The binder covered a patch of helix and loop on an AraC effector-binding domain-containing protein from Staphylococcus. This surface included a histidine-rich helix, the loop following it, nonpolar side chains from nearby strands, and parts of another helix and loop. The binder was a three-helix minibinder of 68 residues. All structures and binding effects described here were computed, and none was measured.

Target sequence: MEYQLQQLASLTLVGIKETYENGRQAQQHIAGFWQRCYQEGVIADLQLKNNGDLAGILGLCIPELDGKMSYMIAVTGDNSADIAKYDIITLASSKYMVFEAQGAVPKAVQQKMEEVHHYIHQYQANTVKSAPFFELYQDGDTTSEKYITEIWMPVKG

Starting binder sequence: MTQAELEALFKKKLVKGAKKLSKETGSEFADVFFAFQLYGDPQPNLTPEENLAQADEIIKETFKVYLQ

Predicted complex (target, then binder):
Amino acid sequence: MEYQLQQLASLTLVGIKETYENGRQAQQHIAGFWQRCYQEGVIADLQLKNNGDLAGILGLCIPELDGKMSYMIAVTGDNSADIAKYDIITLASSKYMVFEAQGAVPKAVQQKMEEVHHYIHQYQANTVKSAPFFELYQDGDTTSEKYITEIWMPVKG
Amino acid sequence: MTQAELEALFKKKLVKGAKKLSKETGSEFADVFFAFQLYGDPQPNLTPEENLAQADEIIKETFKVYLQ
Repeated sequence: MEYQLQQLASLTLVGIKETYENGRQAQQHIAGFWQRCYQEGVIADLQLKNNGDLAGILGLCIPELDGKMSYMIAVTGDNSADIAKYDIITLASSKYMVFEAQGAVPKAVQQKMEEVHHYIHQYQANTVKSAPFFELYQDGDTTSEKYITEIWMPVKG
Repeated sequence: MTQAELEALFKKKLVKGAKKLSKETGSEFADVFFAFQLYGDPQPNLTPEENLAQADEIIKETFKVYLQ
């Protein structure tokens, strides 16, 4: 499976986080969460706060110690005055495996994420670490068969 | 059993396996447990016994990768 290795410095993420009992519950609710954020103007507001450290909107999966899963819709941001209504987290510096999902959202991303999970479990289970992993949605036509979503999986080292 | 009870037993197996693998390899428990969770949750189309056997398989396969 093809991927690139990338290093990120520590970044500030600004967004809205929801916590689910497990990955199954998260999968049932994530699409509705995105829809509400669009309908309520949250996505547009987050875009205004995006500082460009990562060029796009993140769909971030945060593993919790008790097996719960948090999901955060976020941008990289600065510690500016007009973010008090949002959840703020620090994304620690880390190395990542970066995979590309080509095709219309969400189907291409869902299929690629399944392939990535199987690949990691089969070949890379000892290289991943318990840290947030994310999808990066850059500006573009998400209905296009040529649209590229990036999948960022944190690794040791 | 209920779905909630199955999920608790499944998680309990993964926690126990992660403690064992962490101790045997010196790896961080959280990293091992995360690797197990990438395999997924109990599936509704499988019996409770089949789901719990899958937890055992997840642990076994992850041990193989760590020890290679």

In the starting model, the binder's second helix laid F34, A35, L38 and Y39 across the patch, with D31 beside target K129. Its third helix brought E61 to target H121, and V65 and Y66 to target A125 and N126. From the first helix, E7 formed a salt bridge with target R24, and K11 hydrogen-bonded to the backbone of target D66. Each variant was made from the best design so far, called the baseline, and compared with it.

## Variant 1

The E7R+A30G+F34V variant was scored against the baseline, and its predicted binding was far worse. It could not be placed reliably on the target. Binder F34 had rested against target P63, V128, K129, S130 and F133, a span that valine is probably too small to cover. Arginine at 7 replaced the partner of target R24 with a like charge, and glycine at 30 could have loosened the second helix. Any of these might have contributed.

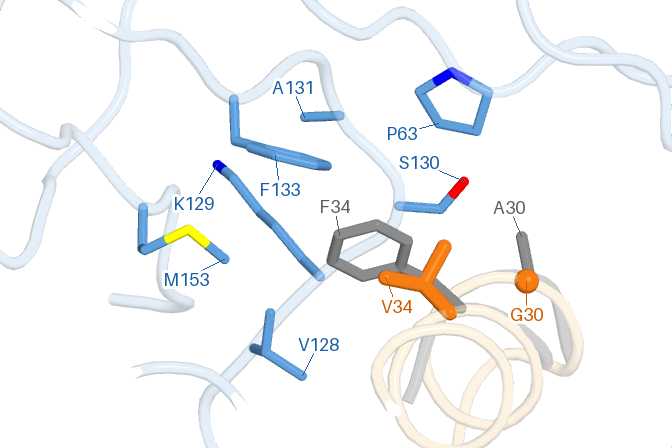
F34V and A30G are shown near target P63, V128, S130 and F133, with old side chains gray, new ones orange and target residues blue. In every panel, a dashed line is a polar contact in that particular model; the text follows the consensus of the predictions, so the two can differ.

## Variant 2

Binding was evaluated for Y66D, which was predicted to hurt it severely. Binder Y66 had lain against target A125 and N126, and with aspartate there no dependable complex emerged. A short, charged side chain probably could not replace the broad face of the ring. The starting design remained the baseline.

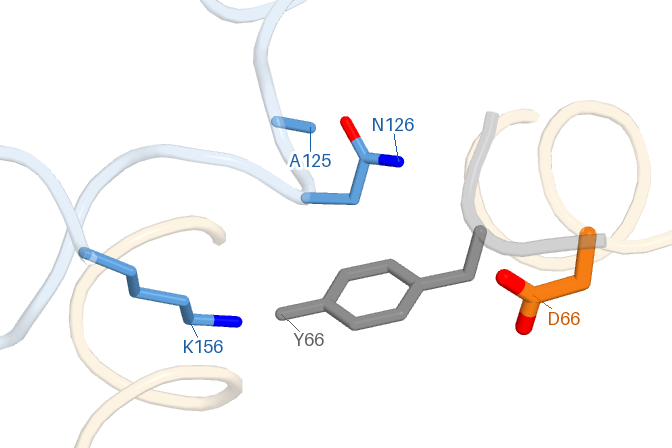
Y66D, laid onto the earlier design's pose, is shown with target A125, N126 and K156.

## Variant 3

For the binder carrying Y39E, modelled association was favored over the baseline. Tyrosine had only leaned on target H121. Glutamate kept that contact, reached target H118 and hydrogen-bonded to it, although binder L38 lost touch with target M153. A carboxylate is a good acceptor for a histidine NH, which plausibly explained the gain. Y39E was carried forward.

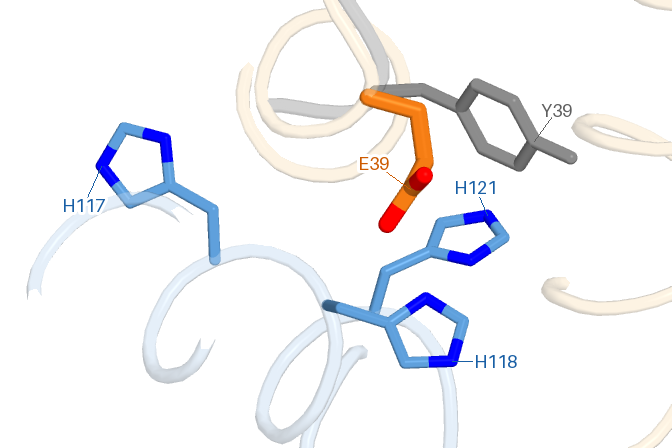
Y39E is shown beside target H117, H118 and H121.

## Variant 4

Predicted binding of E7W+F34N+V65L was judged far worse than the baseline's, and its placement was uncertain. Asparagine put a small polar group where binder F34 had met a largely nonpolar surface. Binder E7 had only grazed target N22 in this baseline, while V65 had sat against target A125 and N126. Losing the ring was a plausible cause, but the two bulkier replacements could also have mattered.

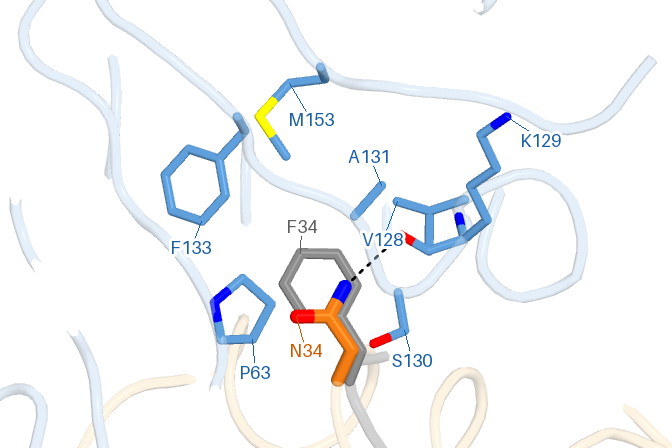
F34N is shown among target P63, V128, K129, S130 and F133.

## Variant 5

T62L was computed to weaken binding greatly. In the baseline, binder T62 had hydrogen-bonded to target H121. Leucine touched H121 and target A125 but had no hydroxyl to offer. Binder I58 also lost its backbone hydrogen bond to H121, and V65 came away from A125 and N126, although Y66 gained a bond to the A125 backbone. The larger side chain seemed to have disturbed the seating of the third helix.

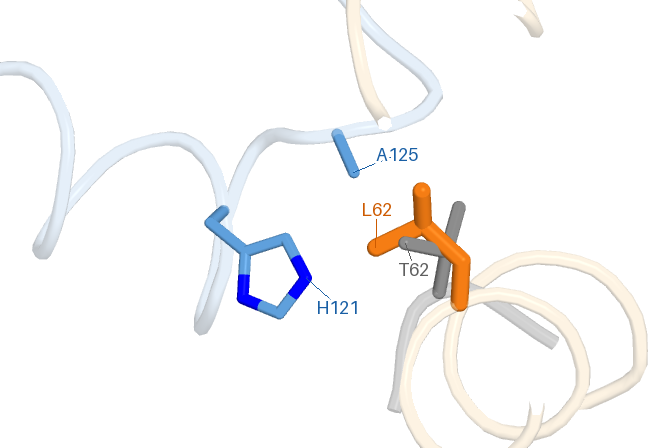
T62L is shown next to target H121 and A125.

## Variant 6

With A30G+P42H+I58P, modelled association was strongly disfavored, and no trustworthy binding arrangement was found. Binder I58 had met target H121 through both close contact and a backbone hydrogen bond, whereas A30 had only brushed target S130 and P42 had no lasting contact. Proline and glycine both tend to destabilize helices, so the damage may have been to the binder's own shape.

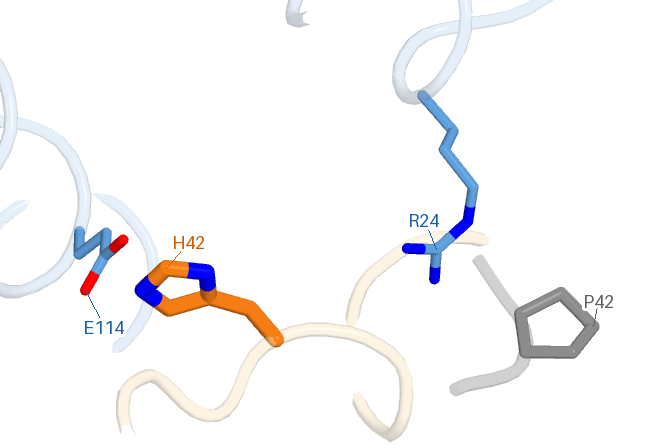
P42H, laid onto the earlier design's pose, is shown with target R24 and E114.

## Variant 7

The Y66E variant was scored as a far worse predicted binder, with no well-defined position on the target. Besides covering target A125 and N126, binder Y66 had hydrogen-bonded to target K156 in this baseline. Glutamate might have paired with that lysine, yet it fared badly, as aspartate had. Together they suggested that charge was no substitute for the aromatic ring.

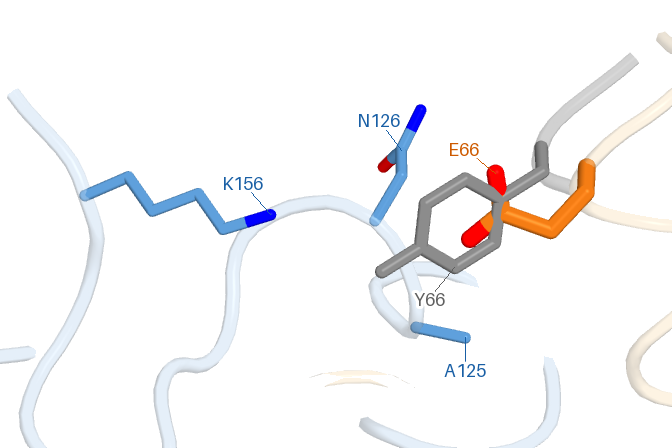
Y66E is shown near target A125, N126 and K156.

## Variant 8

L46K neither helped nor hurt predicted binding. This position lay in a binder loop, and neither leucine nor lysine made lasting contact with the target, which probably explained the tolerance. The change was not kept.

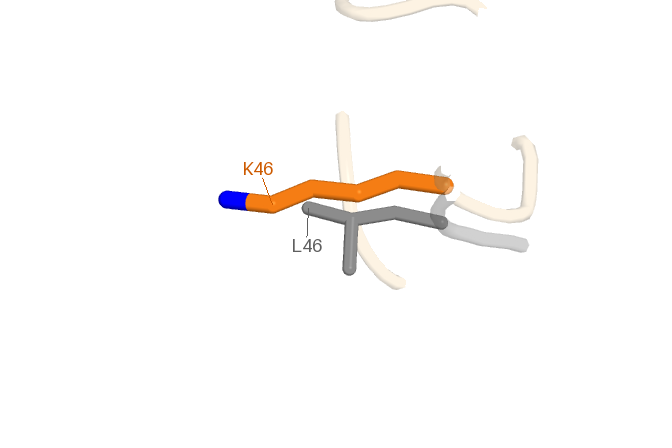
L46K is shown, with no target residue close enough to be drawn.

## Variant 9

For A30K+Q37N+L38F, computed association was much less favorable than for the baseline. Binder L38 had touched target H117 and I120, and phenylalanine extended this to target V128 and M153. K30 settled against target S130, while N37 gave up a faint contact with target G67. However, hydrogen bonds disappeared between the position 38 backbone and H117, binder E39 and target H118, and binder Y66 and target K156. The added bulk may have displaced these polar pairs, though no single change could be blamed.

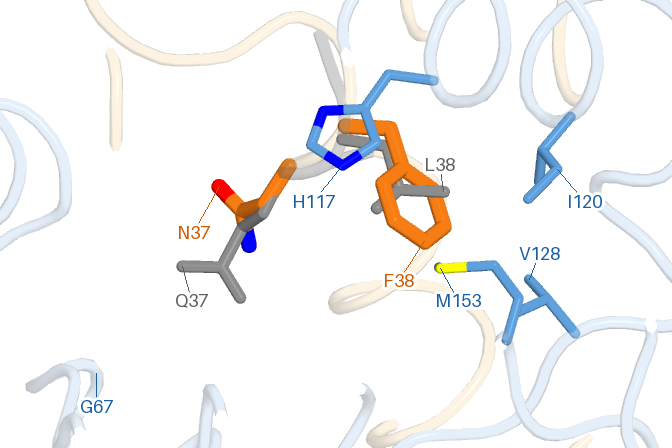
L38F and Q37N are shown with target G67, H117, I120, V128 and M153.

## Variant 10

Modelled binding of D31K+E39Q+Y66K was judged far worse, and the complex could not be predicted with confidence. Binder D31 had lain against target K129 and K156 and hydrogen-bonded to the backbone of target S130. Lysines at 31 and 66 brought positive charge toward this already positive region, so repulsion was plausible. The variant also lost the Y66 ring and the charge facing target H118 at position 39.

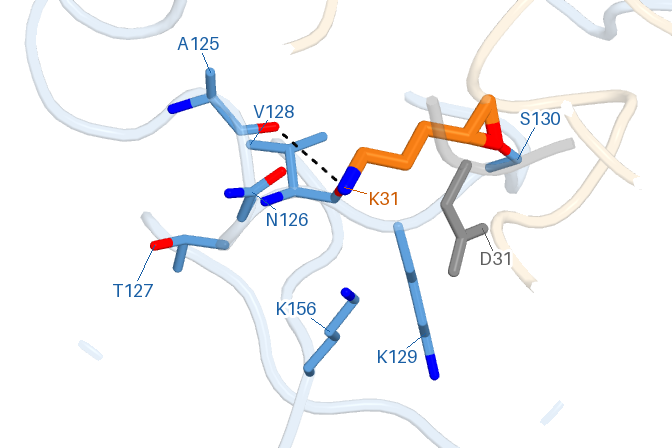
D31K is shown near target K129, S130 and K156.

## Variant 11

Binding was evaluated for L38M, which was predicted to hurt it. Methionine kept the contacts with target H117 and I120 and added target M153, but the binder's backbone hydrogen bond to H117 was lost. Reaching more of the target was evidently not enough, and leucine's branched, less flexible shape may have fitted better.

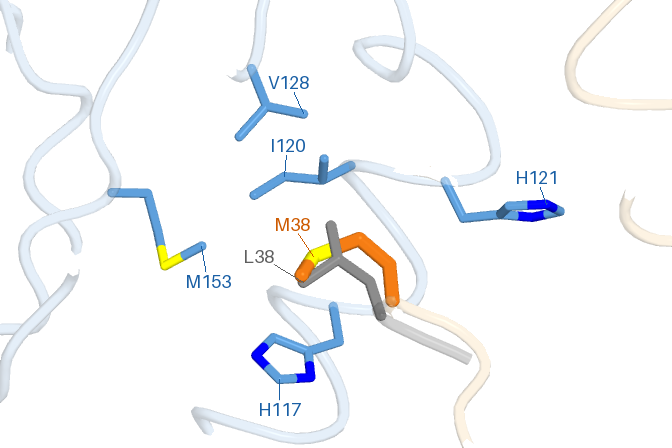
L38M is shown among target H117, I120, H121, V128 and M153.

## Variant 12

For the binder carrying D31A, predicted association was heavily disfavored, and no credible complex was obtained. Alanine removed the carboxylate that had bonded to the backbone of target S130 between target K129 and K156. Because alanine suits helices and adds neither bulk nor charge, this single change suggested that the aspartate itself was an anchor.

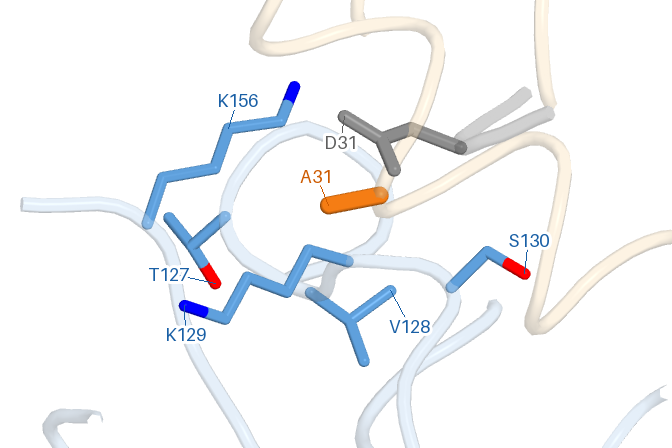
D31A, laid onto the earlier design's pose, is shown with target K129, S130 and K156.

## Variant 13

The E61Q variant was scored against the baseline, and its predicted binding was better. Glutamate had only touched target H121. Glutamine also reached target Q122 and hydrogen-bonded to its backbone, while binder E39 gained a bond to H121. An amide can donate a hydrogen bond to a backbone carbonyl, which a charged carboxylate cannot, and this probably helped. E61Q joined Y39E in the baseline.

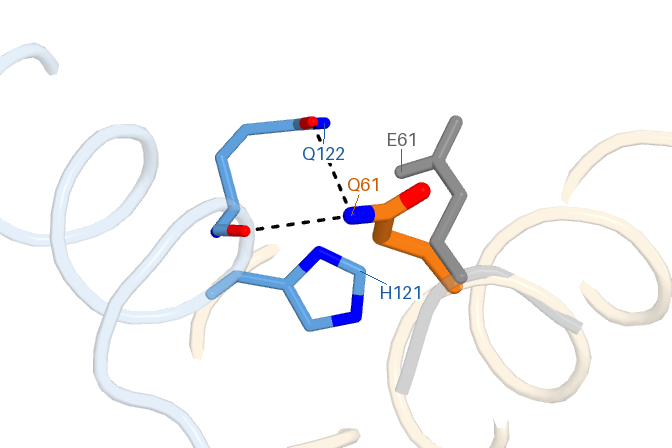
E61Q is shown beside target H121 and Q122.

## Variant 14

E39D hurt computed binding. Aspartate still hydrogen-bonded to both target H118 and H121. The losses lay elsewhere: binder L38 gave up its backbone bond to target H117, and binder D41 came away from target R24. Being one carbon shorter, aspartate may have reached the histidines only by shifting its surroundings.

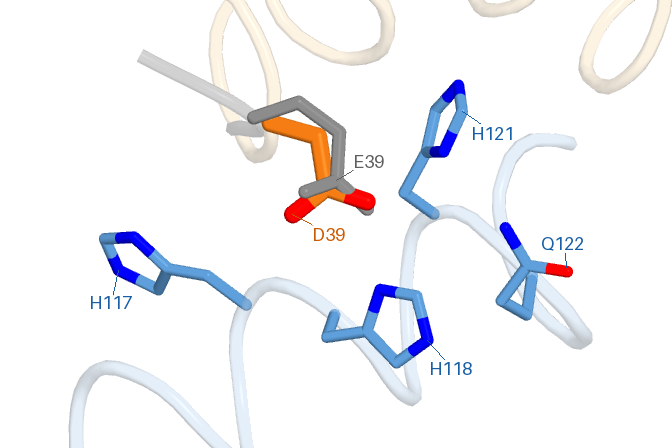
E39D is shown with target H117, H118, H121 and Q122.

## Variant 15

With F34H+E39A+D41S, modelled association was on par with the baseline. Histidine kept the contacts of binder F34 except target K129, suggesting that another flat ring could serve. Alanine at 39 lost both histidine hydrogen bonds, and serine at 41 lost the contacts with target N22, G23 and R24. Meanwhile, binder A35 shifted from target A125 to V128, and L38 traded target I120 for V128 and F133. This repacking may have offset the losses, but the contacts did not fully explain the tie. The baseline stayed unchanged.

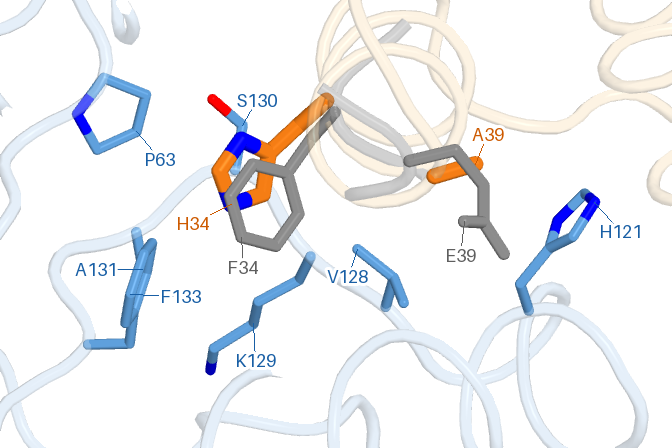
F34H and E39A are shown with target P63, H121, V128, S130 and F133.

## Variant 16

Predicted binding of L9A was judged equivalent to the baseline's. Neither side chain at this first-helix position stayed in contact with the target. A few hydrogen bonds elsewhere dropped out, including the one from binder E39 to target H121, so not every shift in a modelled contact mattered. L9A was not carried forward.

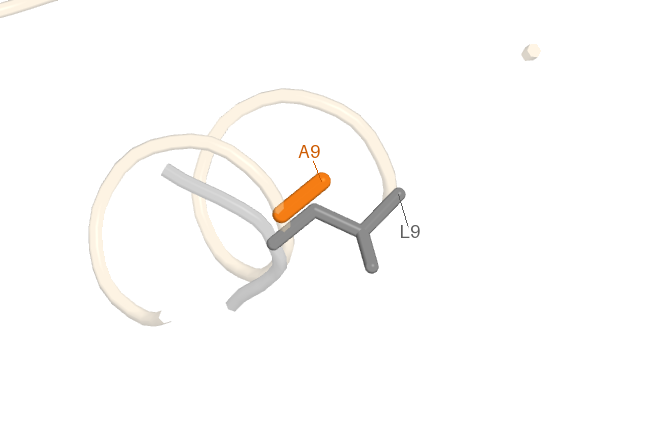
L9A is shown, with no target residue near enough to appear.

## Variant 17

Binding was evaluated for L38V+E39M+Q61M, which was predicted to weaken it sharply. Valine preserved the contacts of binder L38. Both methionines touched target H121, but the hydrogen bonds from position 39 to target H118 and H121, and from position 61 to target Q122, were gone. Binder I58 also lost its packing with H121. Losing polar partners at both positions was a plausible cause, although valine's smaller size and poorer helix preference could have contributed.

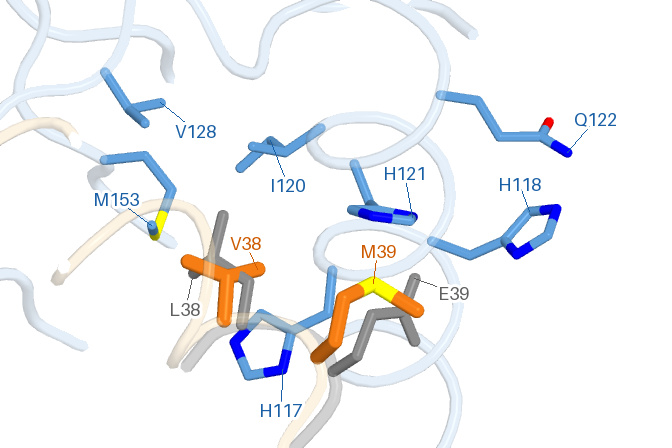
L38V and E39M are shown with target H117, H118, I120, H121 and Q122.

## Variant 18

For the binder carrying K12E+F36M+Q43D, computed association was favored over the baseline. None of the three original side chains had a lasting target contact, and of the replacements only M36 grazed target H121. Binder E39 gained packing against target H118, while L38 lost its backbone bond to target H117. These small shifts did not explain the improvement, and no one change could be credited. All three were kept.

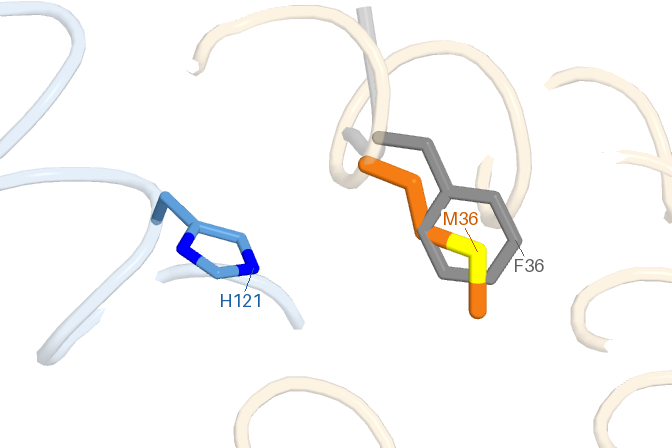
F36M is shown near target H121.

## The final design

The best design carried K12E+F36M+Y39E+Q43D+E61Q. Its predicted binding was far better than the starting design's, and its interface was modelled with confidence.

Final binder sequence: MTQAELEALFKEKLVKGAKKLSKETGSEFADVFFAMQLEGDPDPNLTPEENLAQADEIIKQTFKVYLQ

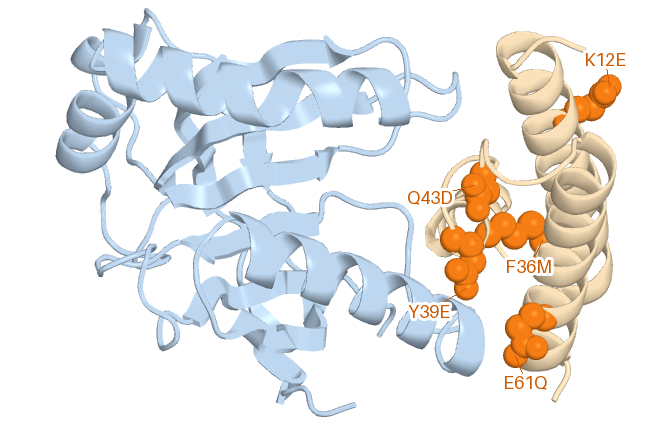
The whole final complex is shown with the target pale blue, the binder pale orange and the side chains that differ from the start as orange spheres.

## What the target wanted

The predictions favored a nonpolar center on the binder's second helix. Position 34 appeared to need a flat ring against target P63, V128 and F133, although it was only changed in combination. At 38, leucine against target H117 and I120 was preferred to methionine. Two flanking residues looked especially hard to replace: binder D31, beside target K129, S130 and K156, and binder Y66, over target A125 and N126.

Along the target's histidine-rich helix, the predictions favored well-matched hydrogen-bonding groups. Glutamate at binder 39 reached H118 and H121 and did better than tyrosine or aspartate, though alanine was tolerated in one combination. Glutamine suited 61, facing the Q122 backbone, and threonine suited 62, facing H121. Binder positions 9 and 46, away from the target, accepted the changes tried without predicted benefit.

The predictions argued against removing the carboxylate at 31, putting an acid at 66, or placing leucine at 62. Less certainly, since these came in combined variants, they also disfavored small side chains at 34, positive charges near the target's lysines, and glycine or proline within the binder's helices.